# Fitting a nanobody to a RelE/ParE family toxin

The binder covers a mostly helical surface of a Sphingomonas RelE/ParE family toxin, where acidic and hydrophobic side chains lie beside loops and a stretch of strand.

Target sequence: MAQLEDIYDYTFRRWGVKQADTYSDSLLDAIERIAARQVPWRAVAADIGVDGYFCRSGAHFIYWRVSDGTVRVVAILHQQMHQLDRVRQAFADEP

Starting nanobody: EVQLQASGGGLVQAGGSLRLSCAASGSIIRYNIIAWYRQSPGKERELVAKSLESFARYADSVKGRFTISNDAAKNTVDLQMNSLKPEDTAVYYCNATLLTLPPNGGPPEQVWGQGTQVTVSS

The two are predicted to dock like this:
Amino acid sequence: MAQLEDIYDYTFRRWGVKQADTYSDSLLDAIERIAARQVPWRAVAADIGVDGYFCRSGAHFIYWRVSDGTVRVVAILHQQMHQLDRVRQAFADEP
Amino acid sequence: EVQLQASGGGLVQAGGSLRLSCAASGSIIRYNIIAWYRQSPGKERELVAKSLESFARYADSVKGRFTISNDAAKNTVDLQMNSLKPEDTAVYYCNATLLTLPPNGGPPEQVWGQGTQVTVSS
């Protein structure tokens, strides 16, 4: 997931290594909670044309689909970049 | 059934390097959280590194010295260990947290590989 690396690098440059570590750990923890069904699964809007879900974690939205019973994270997008085209492209780029 | 196999351990002098490899059955590496743990005698198993795809996080004690890497095509996760110290001596285990939804709910399944011994001499 290139988005996780980008988020880490941005957080590191702005707030240093401790914040980057902590925030990135929180995103990985959120992905585990998604698979455990411990967060609300919100369906991606039908007009986007994908069969996927999302939830919020901190300043980001995590998008995933279920393939063969497995959660597959397709994107982690900053809340200010939560746009139709970006979501469509992320689902198209992930099989 | 998902299976993991760790290899690459051995004896090395302090300051040296080793590369551990975790081979997986199926397409486990690309889609799941993969981790390396280690356990020294008389201590609890501790997390060394955790990854999802290309992203990785490390324990403070190994930062800058260890690098985890995934090869989804080869279905392996490697742990490159540099600047080894005697305190790195442990049995190293690879682990997968499967993001597969259990039929009746519950926590994600954990799969463990067999350990590989790393011994760092002073």

All structures and outcomes here are computed, so any shift in binding is a prediction rather than a measurement. Residues are numbered sequentially along each chain, with no antibody scheme. Every change is made to the binder, and each design is built on and compared with the current lead, initially the starting nanobody.

## The CDR3 and CDR2 contact patches

What happens when Leu101 in CDR3 is changed to Val? The design is predicted to bind more tightly and becomes the current lead. Leucine rests against the target's Ala35, Trp41, Val66 and Val71. Valine lies against Arg37 and Trp41 and keeps the backbone hydrogen bond to Gly69, while the binder's Gly106 gains one to the target's Ala36. The shorter side chain may let the loop settle closer.

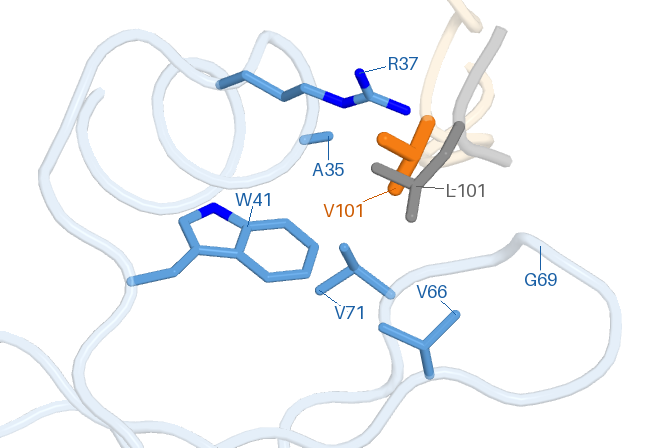
Leu101 to Val near the target's Ala35, Arg37 and Trp41, with the old side chain gray, the new one orange and target residues blue. In every panel, a dashed line is a polar contact in that particular model; the discussion ignores those that don't recur across predictions.

How does Ser54 to Gly in CDR2 fare? It is predicted to impair binding. Serine hydrogen-bonds to the target's Glu5, whereas glycine only grazes it. Losing the hydroxyl, and perhaps loosening the loop, probably explains the cost.

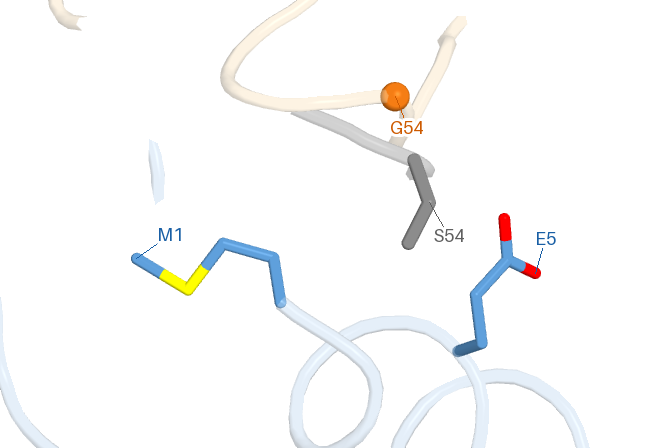
Ser54 to Gly beside the target's Met1 and Glu5.

What follows from Ile33 to Thr, Arg57 to Trp and Pro103 to Thr? The design scores far below the current lead, with no reliable placement on the target. Previously, Ile33 touches the target's Glu32, Arg57 forms salt bridges with Asp21 and Asp25, and Pro103 has no lasting contact. No single change can be blamed.

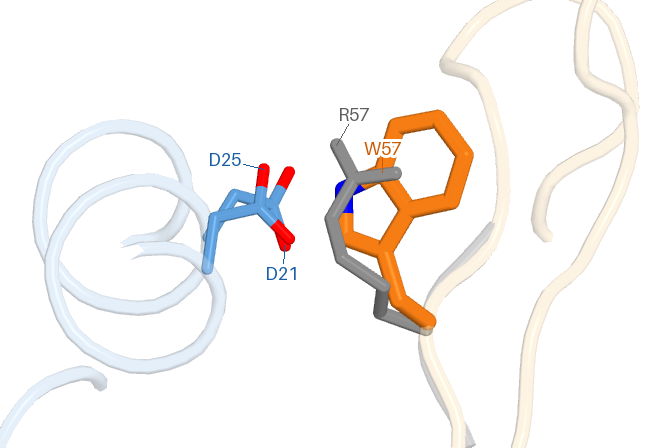
Arg57 to Trp near the target's Asp21 and Asp25, with the variant superimposed on the earlier pose.

And Tyr31 to Arg in CDR1, with Phe55 to Tyr in CDR2? The pair is predicted to be very harmful. Arg31 still lies against the target's Arg72 but brings like charges together. Phe55 nestles among the target's Leu4, Glu5, Tyr8, Ser24 and Leu28, of which tyrosine keeps only Leu4 and Glu5. Repulsion and an awkwardly placed hydroxyl could both contribute.

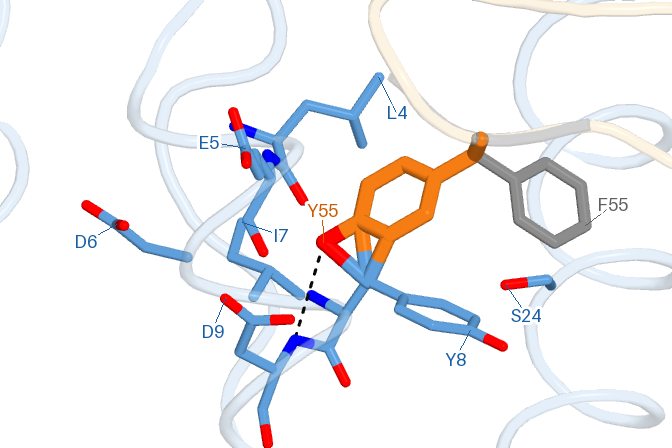
Phe55 to Tyr near the target's Leu4, Glu5 and Tyr8, with the old binder superimposed on the new pose.

What do Leu52 to Lys and Pro102 to Asn do? Together they are predicted to improve binding, and both enter the current lead. Lysine's long chain keeps leucine's contact with the target's Leu28 and also reaches Ile31. Proline merely brushes the target's Ala35, while asparagine forms a backbone hydrogen bond with it, plausibly through the amide hydrogen that proline lacks. Their separate contributions are unknown.

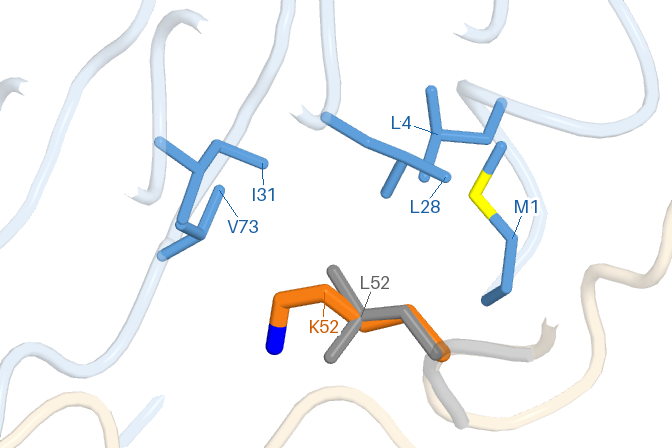
Leu52 to Lys near the target's Leu28 and Ile31.

## CDR1 and the face of CDR2

Does it matter if Arg30 goes to Asn and Ile34 to Met? The pair is predicted to be harmless but no help, so the current lead stays. Neither CDR1 position holds a steady contact with the target before or after, which fits the outcome.

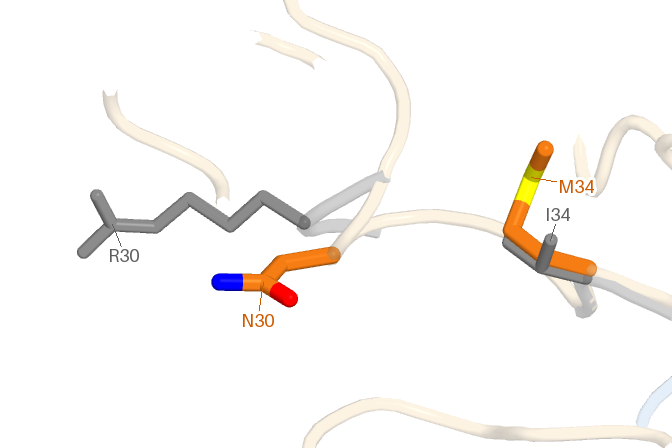
Arg30 to Asn and Ile34 to Met, with no target residue near enough to draw.

What about Arg30 to Asn and Ile34 to Met together with Arg57 to Leu? This design scores above the current lead, and all three changes are carried forward. Arginine touches the target's Asp21 and forms a salt bridge with Asp25; leucine instead fits against Tyr8, Ser24 and Asp25. Since the other two changes are neutral by themselves, Leu57 is the likely source of the gain. Close hydrophobic packing seems worth more here than an ion pair.

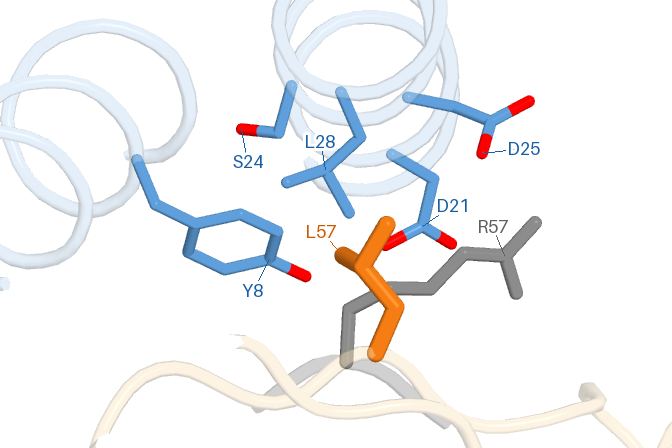
Arg57 to Leu among the target's Tyr8, Asp21, Ser24 and Asp25.

How do Lys52 to Leu, Asn102 to Arg and Pro103 to Arg compare? The design scores level with the current lead and is not kept. Position 52 still meets the target's Leu28, Arg102 retains the backbone bond to Ala35 and adds contact with Ala36, and position 103 still only skims Arg37. Apparently neither Lys52 nor Asn102 is indispensable.

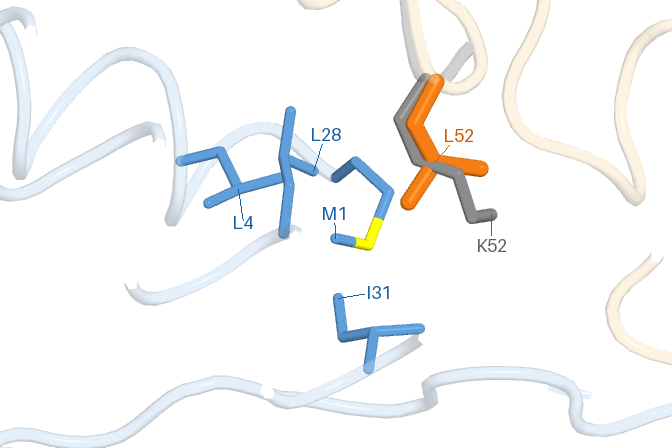
Lys52 to Leu near the target's Leu28 and Ile31.

What is the effect of Lys50 to Tyr in CDR2? It is predicted to impair binding severely, and no dependable pose emerges. In the current lead, lysine lies along the target's Leu28 and forms a salt bridge with Asp25. A rigid, neutral ring presumably cannot replace that pairing of flexible chain and positive tip.

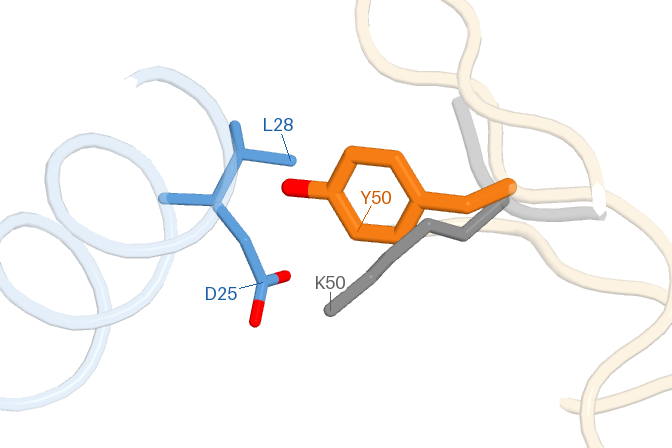
Lys50 to Tyr near the target's Asp25 and Leu28, with the variant superimposed on the earlier pose.

Where do Phe55 to Ile and Thr97 to Val leave the binder? It is predicted to bind much more weakly. Ile55 keeps the target's Leu4 and Tyr8 but loses Glu5, Ser24 and Leu28. In CDR3, Val97 touches the target's Glu32 as threonine does. The contacts point toward the missing ring, though neither change is tested alone.

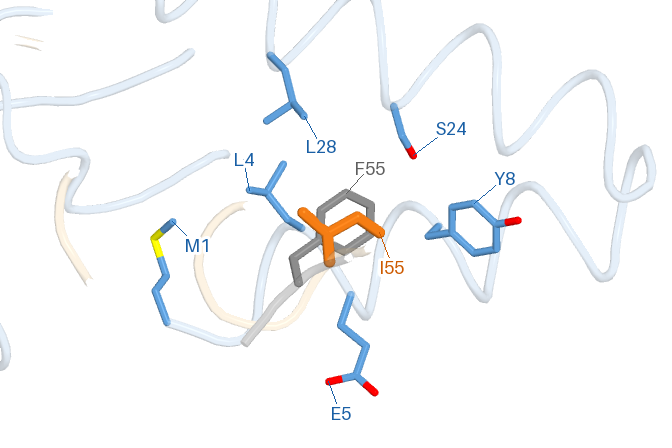
Phe55 to Ile among the target's Leu4, Glu5, Tyr8, Ser24 and Leu28.

## Around the target's Leu28, Glu32 and Ala35

What comes of Ile33 to Val, Glu53 to Val and Pro108 to Asn? The combination scores far below the current lead. Val33 still meets the target's Glu32, but Val53 loses glutamate's contact with Met1. Asn108 keeps proline's contact with Glu32 and adds a hydrogen bond to its backbone. These modest shifts do not readily explain so large a drop.

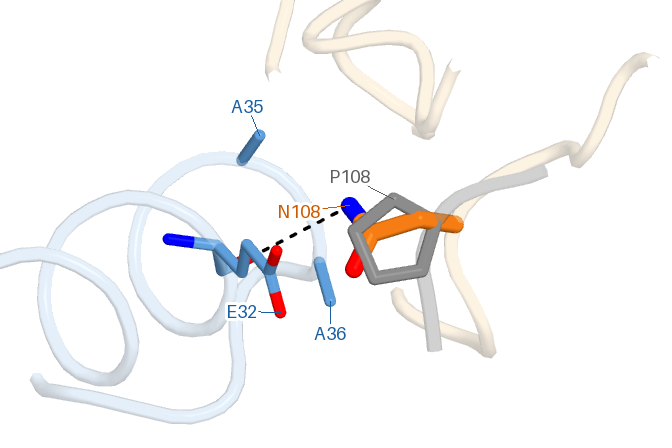
Pro108 to Asn near the target's Glu32, Ala35 and Ala36.

And Pro108 to Asn in CDR3 by itself? It is predicted to leave binding about unchanged and is not adopted. The hydrogen bond to the backbone of the target's Glu32 appears again, without evident benefit. The previous drop therefore probably involves Val33, Val53 or both.

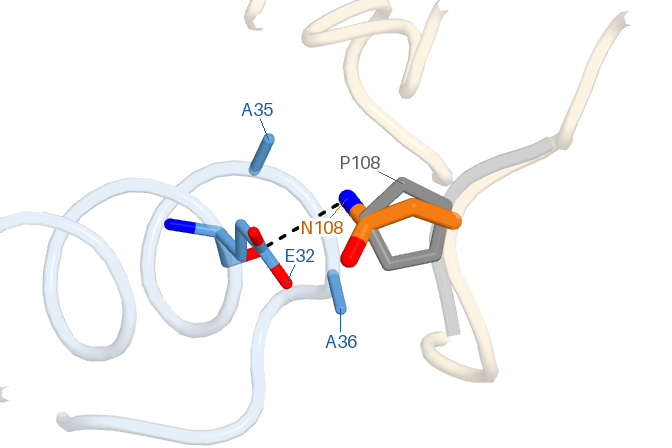
Pro108 to Asn as a single change, beside the target's Glu32, Ala35 and Ala36.

How does a design with Tyr31 to Asn, Phe55 to Tyr and Asn102 to Arg perform? It is predicted to bind far more weakly. Asn31 trades contact with the target's Arg72 for a hydrogen bond to the Val71 backbone. Tyr55 keeps most of phenylalanine's neighbours but loses Glu5, and the binder's Leu57 loses the target's Tyr8. Arg102 keeps its backbone bond to Ala35 and is tolerated in an earlier design, so suspicion falls on positions 31 and 55.

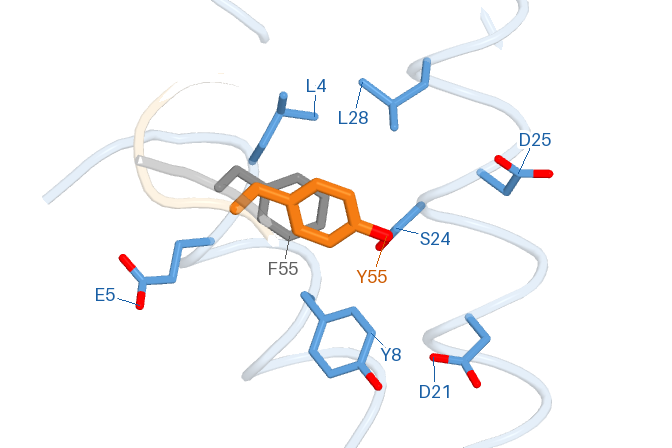
Phe55 to Tyr among the target's Leu4, Glu5, Tyr8, Ser24 and Leu28.

What happens with Lys50 to Thr and Asn102 to Ile? The design scores far below the current lead and cannot be placed with confidence. Threonine lacks the reach and charge that lysine offers the target's Leu28 and Asp25, while isoleucine could in principle keep asparagine's backbone bond to Ala35. The result with Tyr50 makes position 50 the likelier cause.

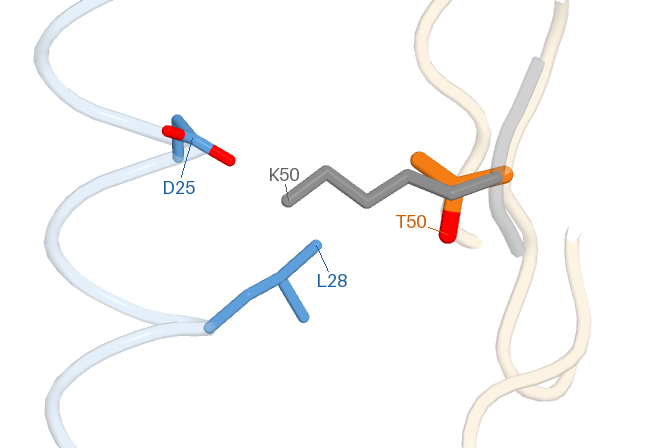
Lys50 to Thr near the target's Asp25 and Leu28, with the variant superimposed on the earlier pose.

## The CDR2 turn and the CDR3 loop

How do Ser54 to Phe and Pro103 to Leu turn out? They are predicted to impair binding greatly. Serine hydrogen-bonds to the target's Glu5 and the Met1 backbone; phenylalanine finds no steady partner, and the neighbouring Glu53 loses the target's Met1. Leu103 gives up only proline's faint contact with Arg37. As with glycine, the missing hydroxyl at position 54 is a plausible cause, here perhaps compounded by bulk.

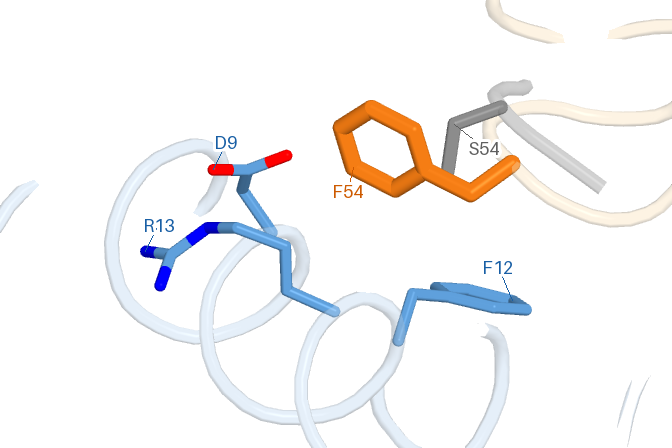
Ser54 to Phe with the target's Asp9, Phe12 and Arg13, the old binder being superimposed on the new pose.

What does Leu99 to Trp do in CDR3? This change is predicted to be very harmful. Leucine fits against the target's Ile31, Glu32 and Ala35. Tryptophan keeps Ile31 and the backbone bond to Val71, but exchanges the others for Val73. The binder's Lys50 and Lys52 also lose the target's Leu28, suggesting that the large ring disturbs the fit well beyond its own site.

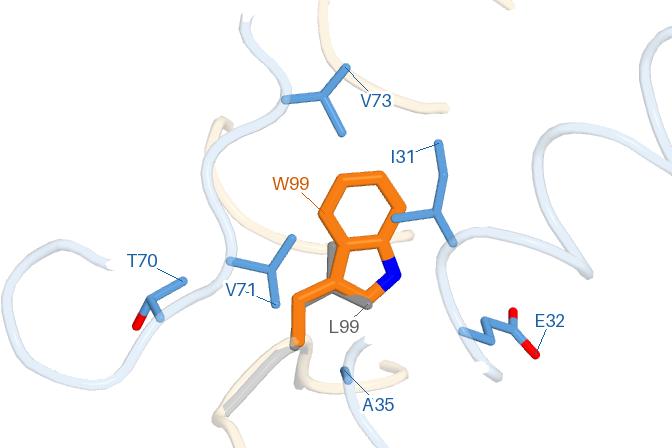
Leu99 to Trp among the target's Ile31, Glu32, Ala35 and Val73.

What about Gly106 to Val, further along CDR3? The design scores about the same as the current lead, which stays. Glycine's backbone hydrogen bond to the target's Ala36 gives way to a glancing contact, so that bond seems to contribute little.

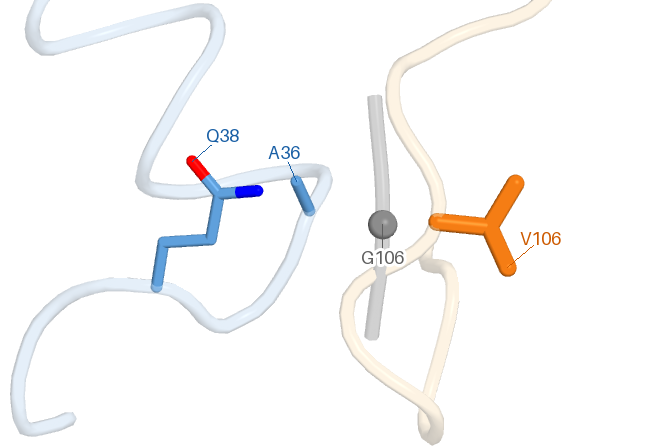
Gly106 to Val near the target's Ala36 and Gln38.

What results from Leu57 to Ala, Asn102 to Ala and Gly106 to Thr? The binder is predicted to bind much more weakly. Ala57 keeps the target's Asp25 but loses Tyr8 and Ser24, and the binder's Ser54 and Phe55 both lose the target's Glu5. Ala102 preserves the backbone bond to Ala35, while Thr106 only skims Ala36, as valine does. The shortened side chain at position 57 is the likeliest cause, though it is not isolated.

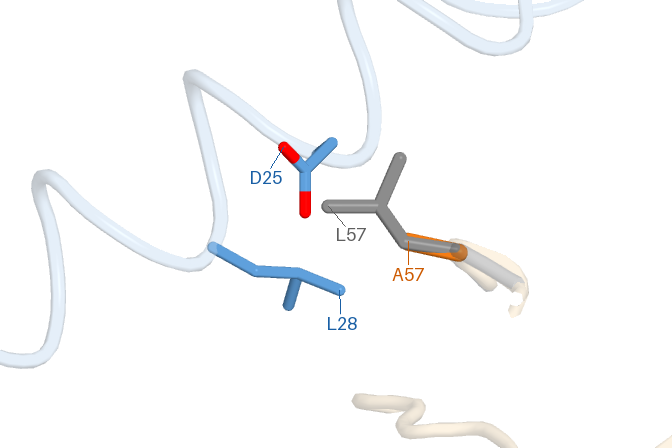
Leu57 to Ala near the target's Asp25 and Leu28, with the old binder superimposed on the new pose.

## The interface as a whole

The best design carries Arg30 to Asn, Ile34 to Met, Leu52 to Lys, Arg57 to Leu, Leu101 to Val and Pro102 to Asn. It scores far above the starting nanobody, with a confidently predicted interface.

Its sequence: EVQLQASGGGLVQAGGSLRLSCAASGSIINYNIMAWYRQSPGKERELVAKSKESFALYADSVKGRFTISNDAAKNTVDLQMNSLKPEDTAVYYCNATLLTVNPNGGPPEQVWGQGTQVTVSS

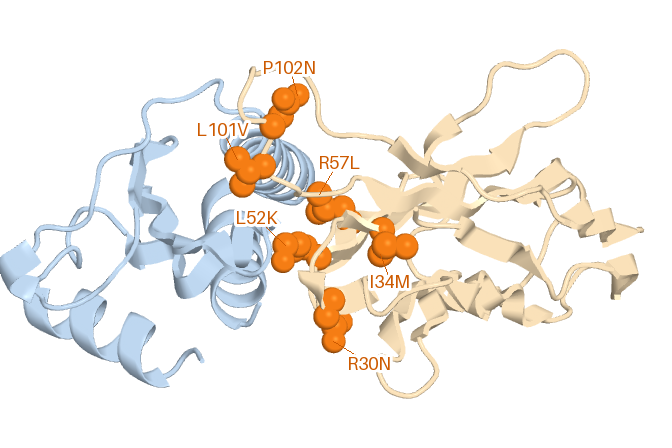
The whole complex, with the target pale blue, the binder pale orange and side chains that differ from the start as orange spheres.

In CDR2, the predictions favor a long, positive side chain at position 50, where lysine spans the target's Leu28 and Asp25, and a small hydrogen-bonding one at 54, where serine meets Met1 and Glu5. They favor leucine at 57 against the target's Tyr8 and Ser24, and phenylalanine at 55 between Leu4, Tyr8 and Leu28, although Phe55 is only ever replaced alongside other changes.

In CDR3, they favor moderate hydrophobic side chains, leucine at 99 and valine at 101, with backbone hydrogen bonds to the target's Val71 and Gly69. Position 102 seems to need mainly a backbone able to bond with the target's Ala35. Binder positions 30, 34, 52, 103, 106 and 108 appear more forgiving.

The predictions argue against tryptophan at 99 and against losing the lysine at 50 or the serine at 54. More tentatively, they discourage shrinking Leu57, replacing Phe55 or putting a positive charge at 31 beside the target's Arg72. On this surface they reward a close fit more consistently than an extra hydrogen bond or salt bridge.